Side-chain swaps in a minibinder for a histidine triad nucleotide-binding protein

The target is a histidine triad nucleotide-binding protein from Pseudomonadota.

Target sequence: MSDTQFDANCIFCKIVKGEIPAKKVYEDDYAVVFHDINPQAEVHLLAIPKRHIVSTKELTDAETETIGRVMVAATKAALALGLDDGWRTIINTGRIGRQEVMHLHVHILGGSKVLPAMVKW

Starting binder sequence: SRNEAALEYLEEMTPKQLRAFVDAVTANEDSEEARELKDLAAALEKGELSPKERRRFLERLADFYIRNNSQ

Predicted starting complex, target first:
Amino acid sequence: MSDTQFDANCIFCKIVKGEIPAKKVYEDDYAVVFHDINPQAEVHLLAIPKRHIVSTKELTDAETETIGRVMVAATKAALALGLDDGWRTIINTGRIGRQEVMHLHVHILGGSKVLPAMVKW
Amino acid sequence: SRNEAALEYLEEMTPKQLRAFVDAVTANEDSEEARELKDLAAALEKGELSPKERRRFLERLADFYIRNNSQ
Repeated sequence: MSDTQFDANCIFCKIVKGEIPAKKVYEDDYAVVFHDINPQAEVHLLAIPKRHIVSTKELTDAETETIGRVMVAATKAALALGLDDGWRTIINTGRIGRQEVMHLHVHILGGSKVLPAMVKW
Repeated sequence: SRNEAALEYLEEMTPKQLRAFVDAVTANEDSEEARELKDLAAALEKGELSPKERRRFLERLADFYIRNNSQ
């Protein structure tokens, strides 16, 4: 099978293909970074691989370049939006991690104020 | 606000884009609500919803998305 994967039923795959719109901040051959439509901070971005990779559980050595490019894309987008004083990066994985869209996505959360403390149980 | 951002996003979509969005967000759910949203998206694409019905559809869709796909 091809190393490139697409799931026609995945909302993030549809964004990558242009089938539904997104407010993109950065895009290259590996990744796209766009605003979350339900933002949880002043700035809330999602950085995703263009390939359909379900979660971090599916990463192997073969995905090293792809995941590296996604993380760099996230950084470029955060800096482009003026988050020079930092941001929080979250990757939710699987049911326990509360992942709801089954396409690997990196949350970037930031803004003008210090973010709430790490989530407590 | 939570629903307002999602609603504004959905308001900018064409009927075809809304159909694609509904198909994606309901793909792994076989509830009556998911079926109703699919039916409304199809009706919208066929031009069968009034502006008021379209607005109500989008409000339901935004709420469904936030509750089921926002994490």

All structures and outcomes here are computed by a structural model, so they are plausible predictions that no measurement has checked.

The template, meaning the best design so far, is initially the starting binder. Its Y9 hydrogen-bonds to the target's P21 backbone and packs on P21 and I37, while Q17 meets target P21, A27 meets N9, and Q71 packs and makes backbone hydrogen bonds with E100. What happens to affinity with Y to R at position 9, Q to M at 17, A to L at 27 and Q to E at 71?

Result: Predicted affinity falls sharply, and no reliable pose emerges. Glutamate may repel the target's E100, but any of these swaps could be responsible.

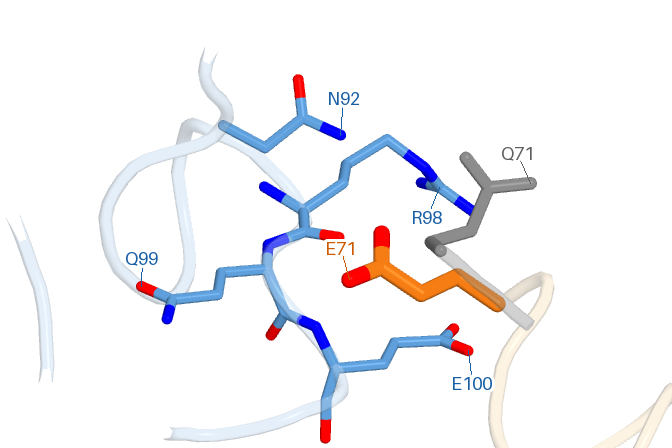
Q to E at 71, overlaid on the template's pose near target R98 and E100, with the old side chain gray, the new one orange and target residues blue. Dashes in these pictures mark polar contacts in a single prediction; the description keeps to bonds found in a majority of the models.

Binder Q17 rests on target P21, and Q71 on target E100. What is the binding consequence of Q to L at position 17 with Q to K at 71?

Result: A steep predicted decline, with no trustworthy placement. Offering the target's E100 an opposite charge is apparently not enough, at least alongside the leucine.

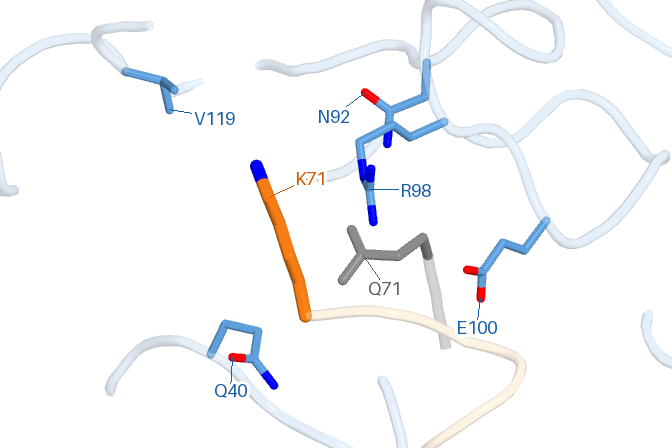
Q to K at 71, overlaid on the template's pose near target R98 and E100.

The backbone of binder A6 hydrogen-bonds to that of target I37. How does A to V at position 6 compare with the template?

Result: It probably underperforms by a wide margin, and its pose is uncertain. Backbone pairing needs a close approach, which a branched side chain may obstruct.

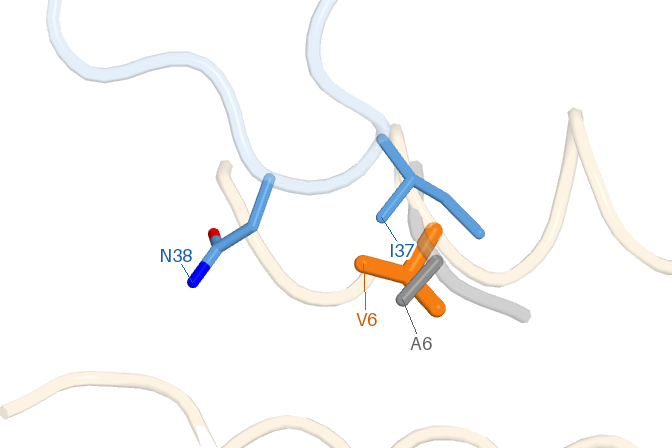
A to V at 6, beside target I37 and N38.

Binder A6 pairs with target I37, and A24 packs on target I11 and K14. Is complex formation favoured by A to V at position 6 with A to Y at 24?

Result: Strongly disfavoured in the model, which settles on no dependable pose. Valine alone already does this, so little can be learned about the tyrosine.

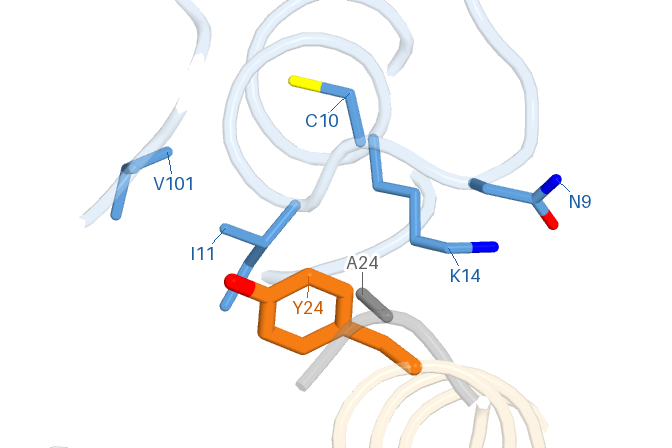
A to Y at 24, beside target I11 and K14.

Binder F21 lies against target I11 and I20. How does F to Q at position 21 alter recognition of the target?

Result: Predicted recognition worsens greatly, leaving the binder without a clear position. A polar amide is probably a poor substitute for an aromatic ring against these greasy isoleucines.

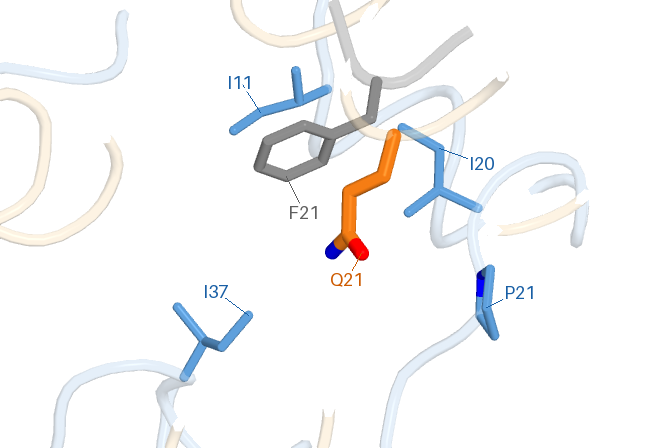
F to Q at 21, beside target I11 and I20.

Binder Y9 touches target P21 and I37, and the S70 backbone bonds to target E100. What do Y to F at position 9 and S to G at 70 do to affinity?

Result: They reduce predicted affinity, and the pose becomes doubtful. Phenylalanine lacks the hydroxyl that bonds to target P21, and glycine may loosen the binder's tail, but the effects cannot be separated.

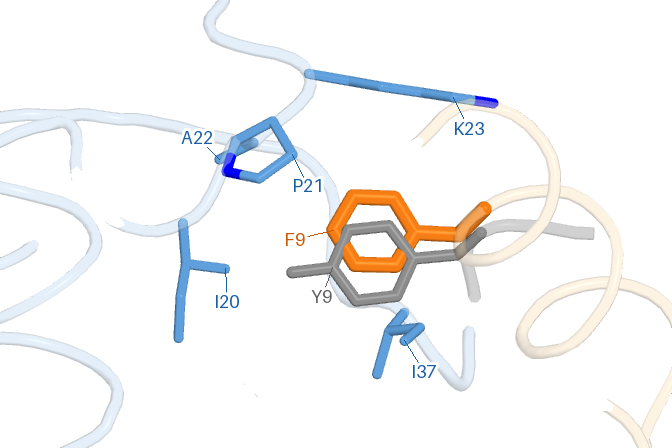
Y to F at 9, beside target P21 and I37.

Binder R2 only grazes target N38, while A24 sits against target I11 and K14. What follows for binding from R to L at position 2 and A to L at 24?

Result: A large predicted decline, with no convincing complex. Crowding at 24 is the likelier cause, since R2 has so little contact to lose.

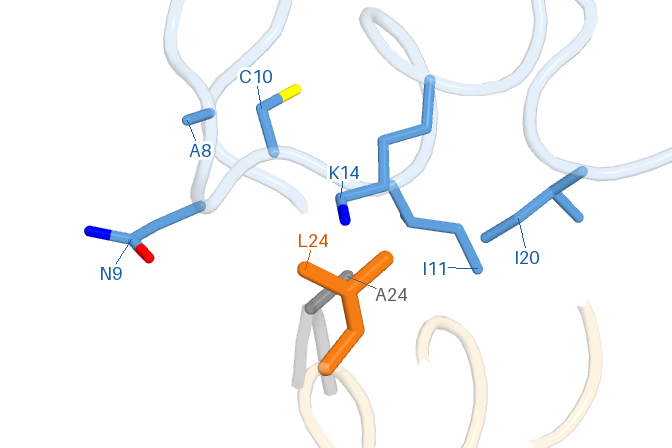
A to L at 24, beside target I11 and K14.

Binder A5 brushes target I37 and P39, F21 covers I11 and I20, A27 meets N9, and Q71 holds E100. How does a design with A to Q at position 5, F to L at 21, A to P at 27 and Q to H at 71 compare with the template?

Result: It probably underperforms badly, and cannot be placed with confidence. Several contacts change together, so no single cause stands out.

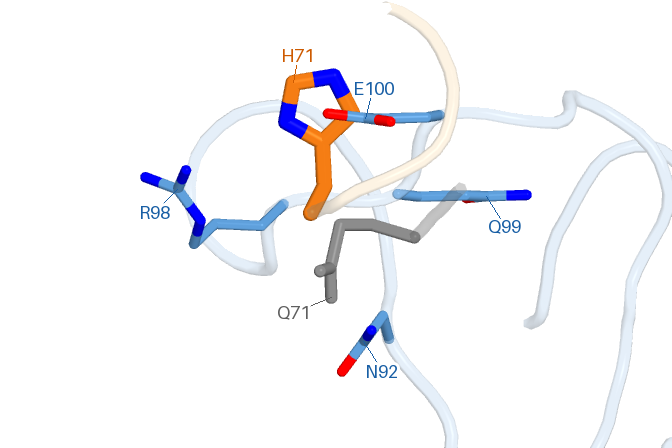
Q to H at 71, overlaid on the template's pose near target R98 and E100.

Binder A5 skims target I37 and P39, V25 skims I11, I66 packs on N38, and the N69 backbone bonds to E100. Is complex formation favoured by A to I at position 5, V to W at 25, I to S at 66 and N to W at 69?

Result: Disfavoured, the model predicts. I5 packs on target I37 and P39, and W25 on I11 and V101, while S66 hardly reaches N38. W69 lies against target F12, D36, I37, N38 and L46 and hydrogen-bonds to D36. However, binder positions 69, 70 and 71 all lose their backbone bonds to target E100, which may cost more than the added packing returns.

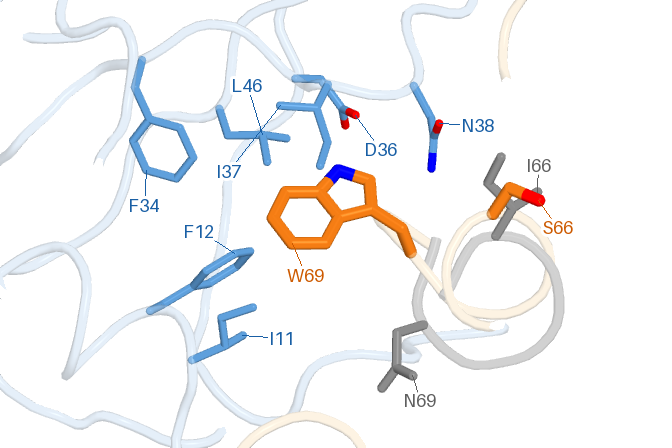
N to W at 69 and I to S at 66, near target F12, D36, I37 and N38.

Binder A5 lightly touches target I37 and P39, M13 packs on P21, I66 on N38, and Q71 on E100. How is recognition altered by A to G at position 5, M to E at 13, I to A at 66 and Q to Y at 71?

Result: Predicted recognition worsens severely, and no firm pose remains. Reduced nonpolar packing could contribute, as could glycine weakening the binder's first helix.

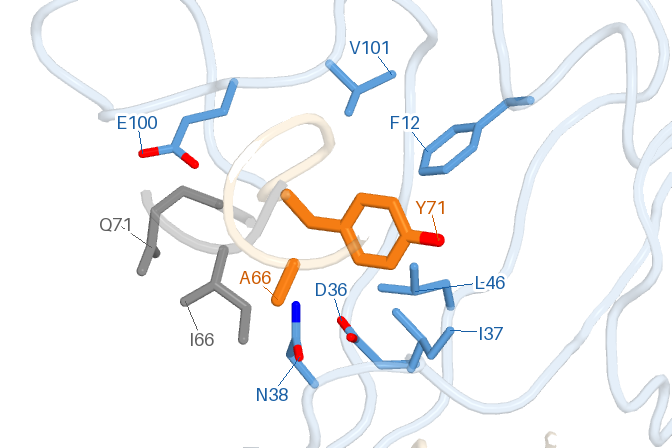
Q to Y at 71 and I to A at 66, near target N38 and E100.

Binder Q17 contacts target P21, and Q71 contacts target E100. What do Q to K at position 17 and Q to N at 71 do to affinity?

Result: They greatly reduce predicted affinity and leave the docking unresolved. Asparagine keeps the amide but shortens its reach, and lysine adds charge beside a proline; either might matter.

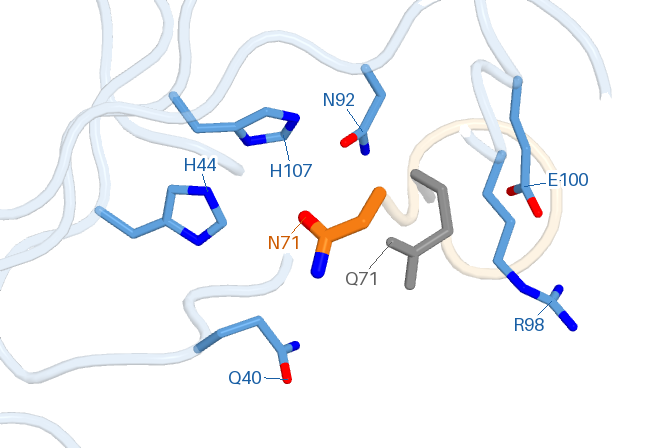
Q to N at 71, near target R98, E100 and H107.

Binder A6 pairs with the backbone of target I37, and A20 packs on target K14. What is the binding consequence of A to E at position 6 with A to V at 20?

Result: A major predicted decline, without a credible pose. Glutamate, like valine earlier, may be too large for position 6, though the swap at 20 could share the blame.

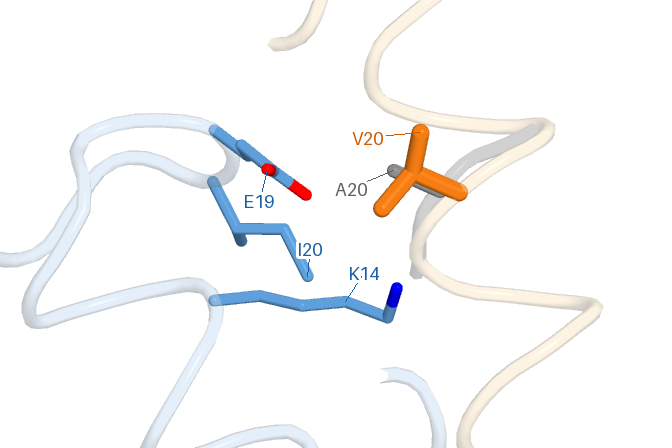
A to V at 20, beside target K14, E19 and I20.

Binder A5 just reaches target I37 and P39, and M13 leans on target P21. How do A to T at position 5 and M to H at 13 compare with the template?

Result: The design probably falls far short, and its placement is unreliable. Both swaps add polarity beside nonpolar target residues, which may be the difficulty.

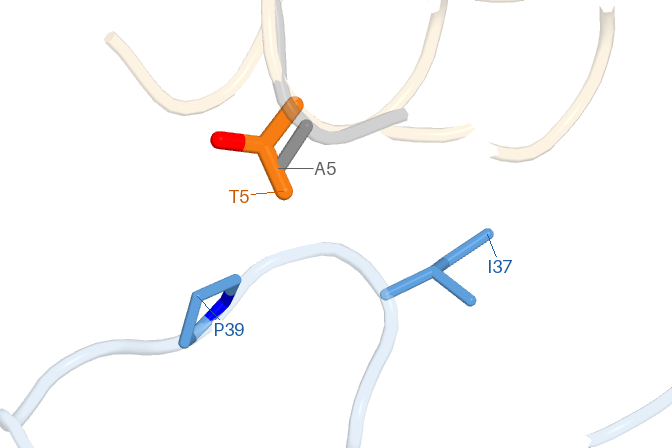
A to T at 5, overlaid on the template's pose near target I37 and P39.

Binder A24 nestles against target I11 and K14. Is complex formation favoured by A to R at position 24?

Result: Heavily disfavoured in the prediction, with no well-defined pose. Arginine brings positive charge near the target's K14, but the tyrosine and leucine designs also fare poorly, suggesting that space is the common problem.

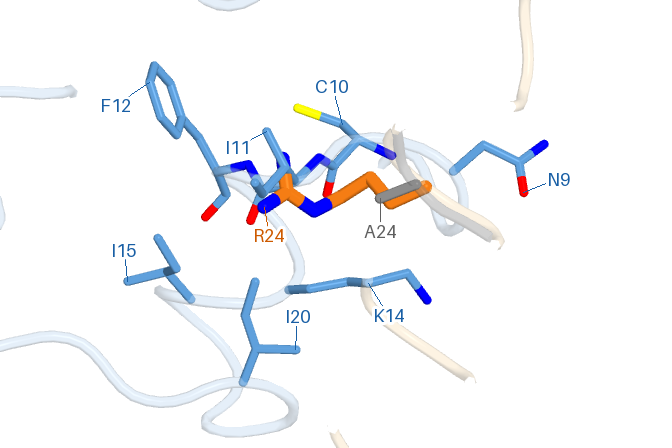
A to R at 24, overlaid on the template's pose near target I11 and K14.

Binder Y9 touches target P21 and I37, Q17 touches P21, I66 packs on N38, and N69 bonds to E100. How is recognition altered by Y to H at position 9, Q to Y at 17, I to V at 66 and N to L at 69?

Result: Predicted recognition worsens greatly, and the model cannot settle the binder's position. Two swaps disturb the packing on target P21, a possible but unproven cause.

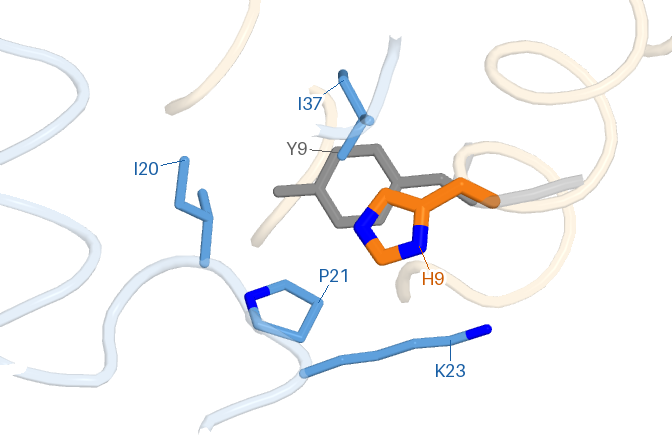
Y to H at 9, overlaid on the template's pose near target P21 and I37.

Binder A20 packs on target K14, and the N69 backbone bonds to target E100. What do A to S at position 20 and N to L at 69 do to affinity?

Result: They raise predicted affinity, and this design becomes the template. S20 hydrogen-bonds to target K14 and E19. L69 keeps the backbone bond to target E100 and adds packing on V101, while binder S70 now packs on target N38. A small hydroxyl suits charged neighbours and leucine suits valine, so either swap may help.

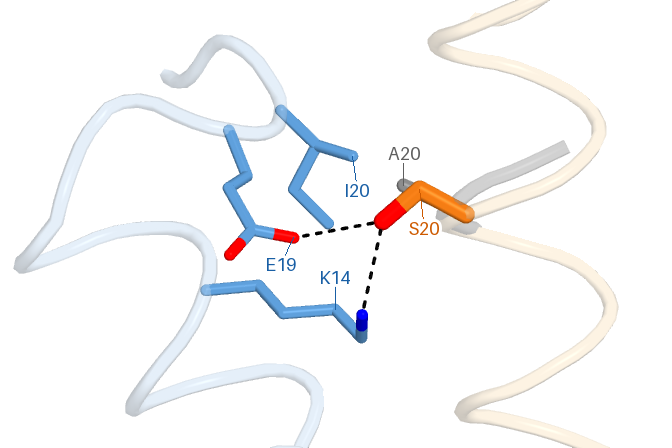
A to S at 20, beside target K14, E19 and I20.

Binder V25 makes only glancing contact with target I11. What is the binding consequence of V to G at position 25?

Result: A predicted improvement, so G25 joins the template. Its own contact stays marginal, but binder A24 gains packing on target N9, and S20 gains a backbone bond to target K14 while losing its bond to E19. Removing the side chain may let the binder's second helix settle differently.

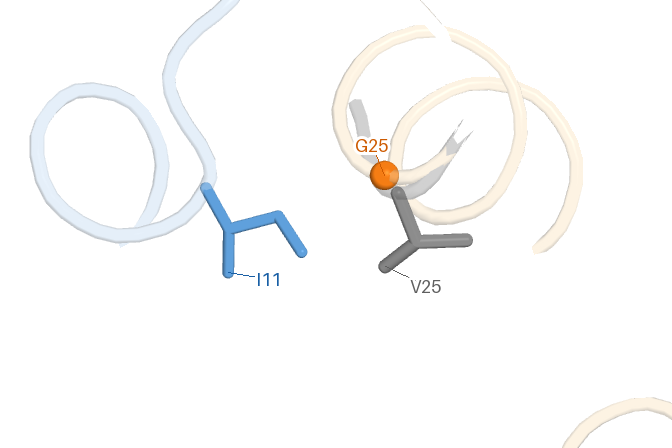
V to G at 25, beside target I11.

In this template, A5 packs on target P39, Y9 bonds to P21 and packs on P21 and I37, M13 meets P21, and I66 meets N38. How does a design with A to P at position 5, Y to T at 9, M to Y at 13 and I to V at 66 compare?

Result: It probably outperforms the template, and all four swaps are kept. P5 and V66 retain the packing on target P39 and N38. T9 touches only target I37, while Y13 covers I20 and P21, and binder Y65 gains a hydrogen bond to target D36. The ring at 13 may compensate for the one lost at 9, though no swap is tested alone.

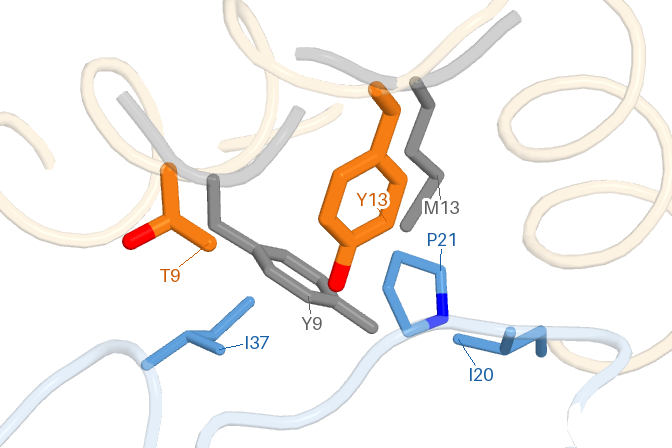
Y to T at 9 and M to Y at 13, beside target I20, P21 and I37.

This last design is the best overall, predicted to bind far better than the starting binder and with a confidently modelled interface. It carries P5, T9, Y13, S20, G25, V66 and L69.

Final binder sequence: SRNEPALETLEEYTPKQLRSFVDAGTANEDSEEARELKDLAAALEKGELSPKERRRFLERLADFYVRNLSQ

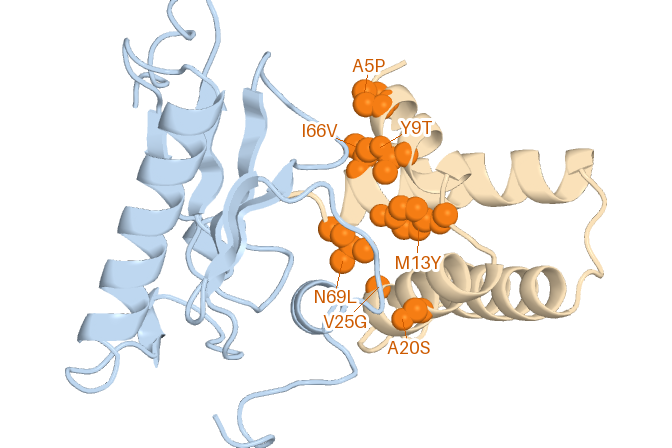
The final complex, with the target pale blue, the binder pale orange and side chains that differ from the start as orange spheres.

The predictions favour nonpolar cover for the target's I11, I20, P21 and I37, supplied by binder F21, Y13, T9 and Y65, with Y65 also bonding to target D36. They favour alanine at binder position 6, where the backbone pairs with target I37, and at 24, against target C10, I11 and K14. Glycine is preferred to valine at 25. Serine at 20 arrives in an improved design, although it is not among the final pose's main contacts.

At the binder's tail, the predictions favour keeping the backbone bonds from positions 69 to 71 to target E100, with leucine at 69 against target V101 and valine at 66 against target N38. Glutamine looks safest at 17 and 71, though neither is ever swapped alone. The main things to avoid appear to be bulk at 6 or 24, a polar replacement for F21, and extra packing that comes at the expense of the tail's hold on the target's E100.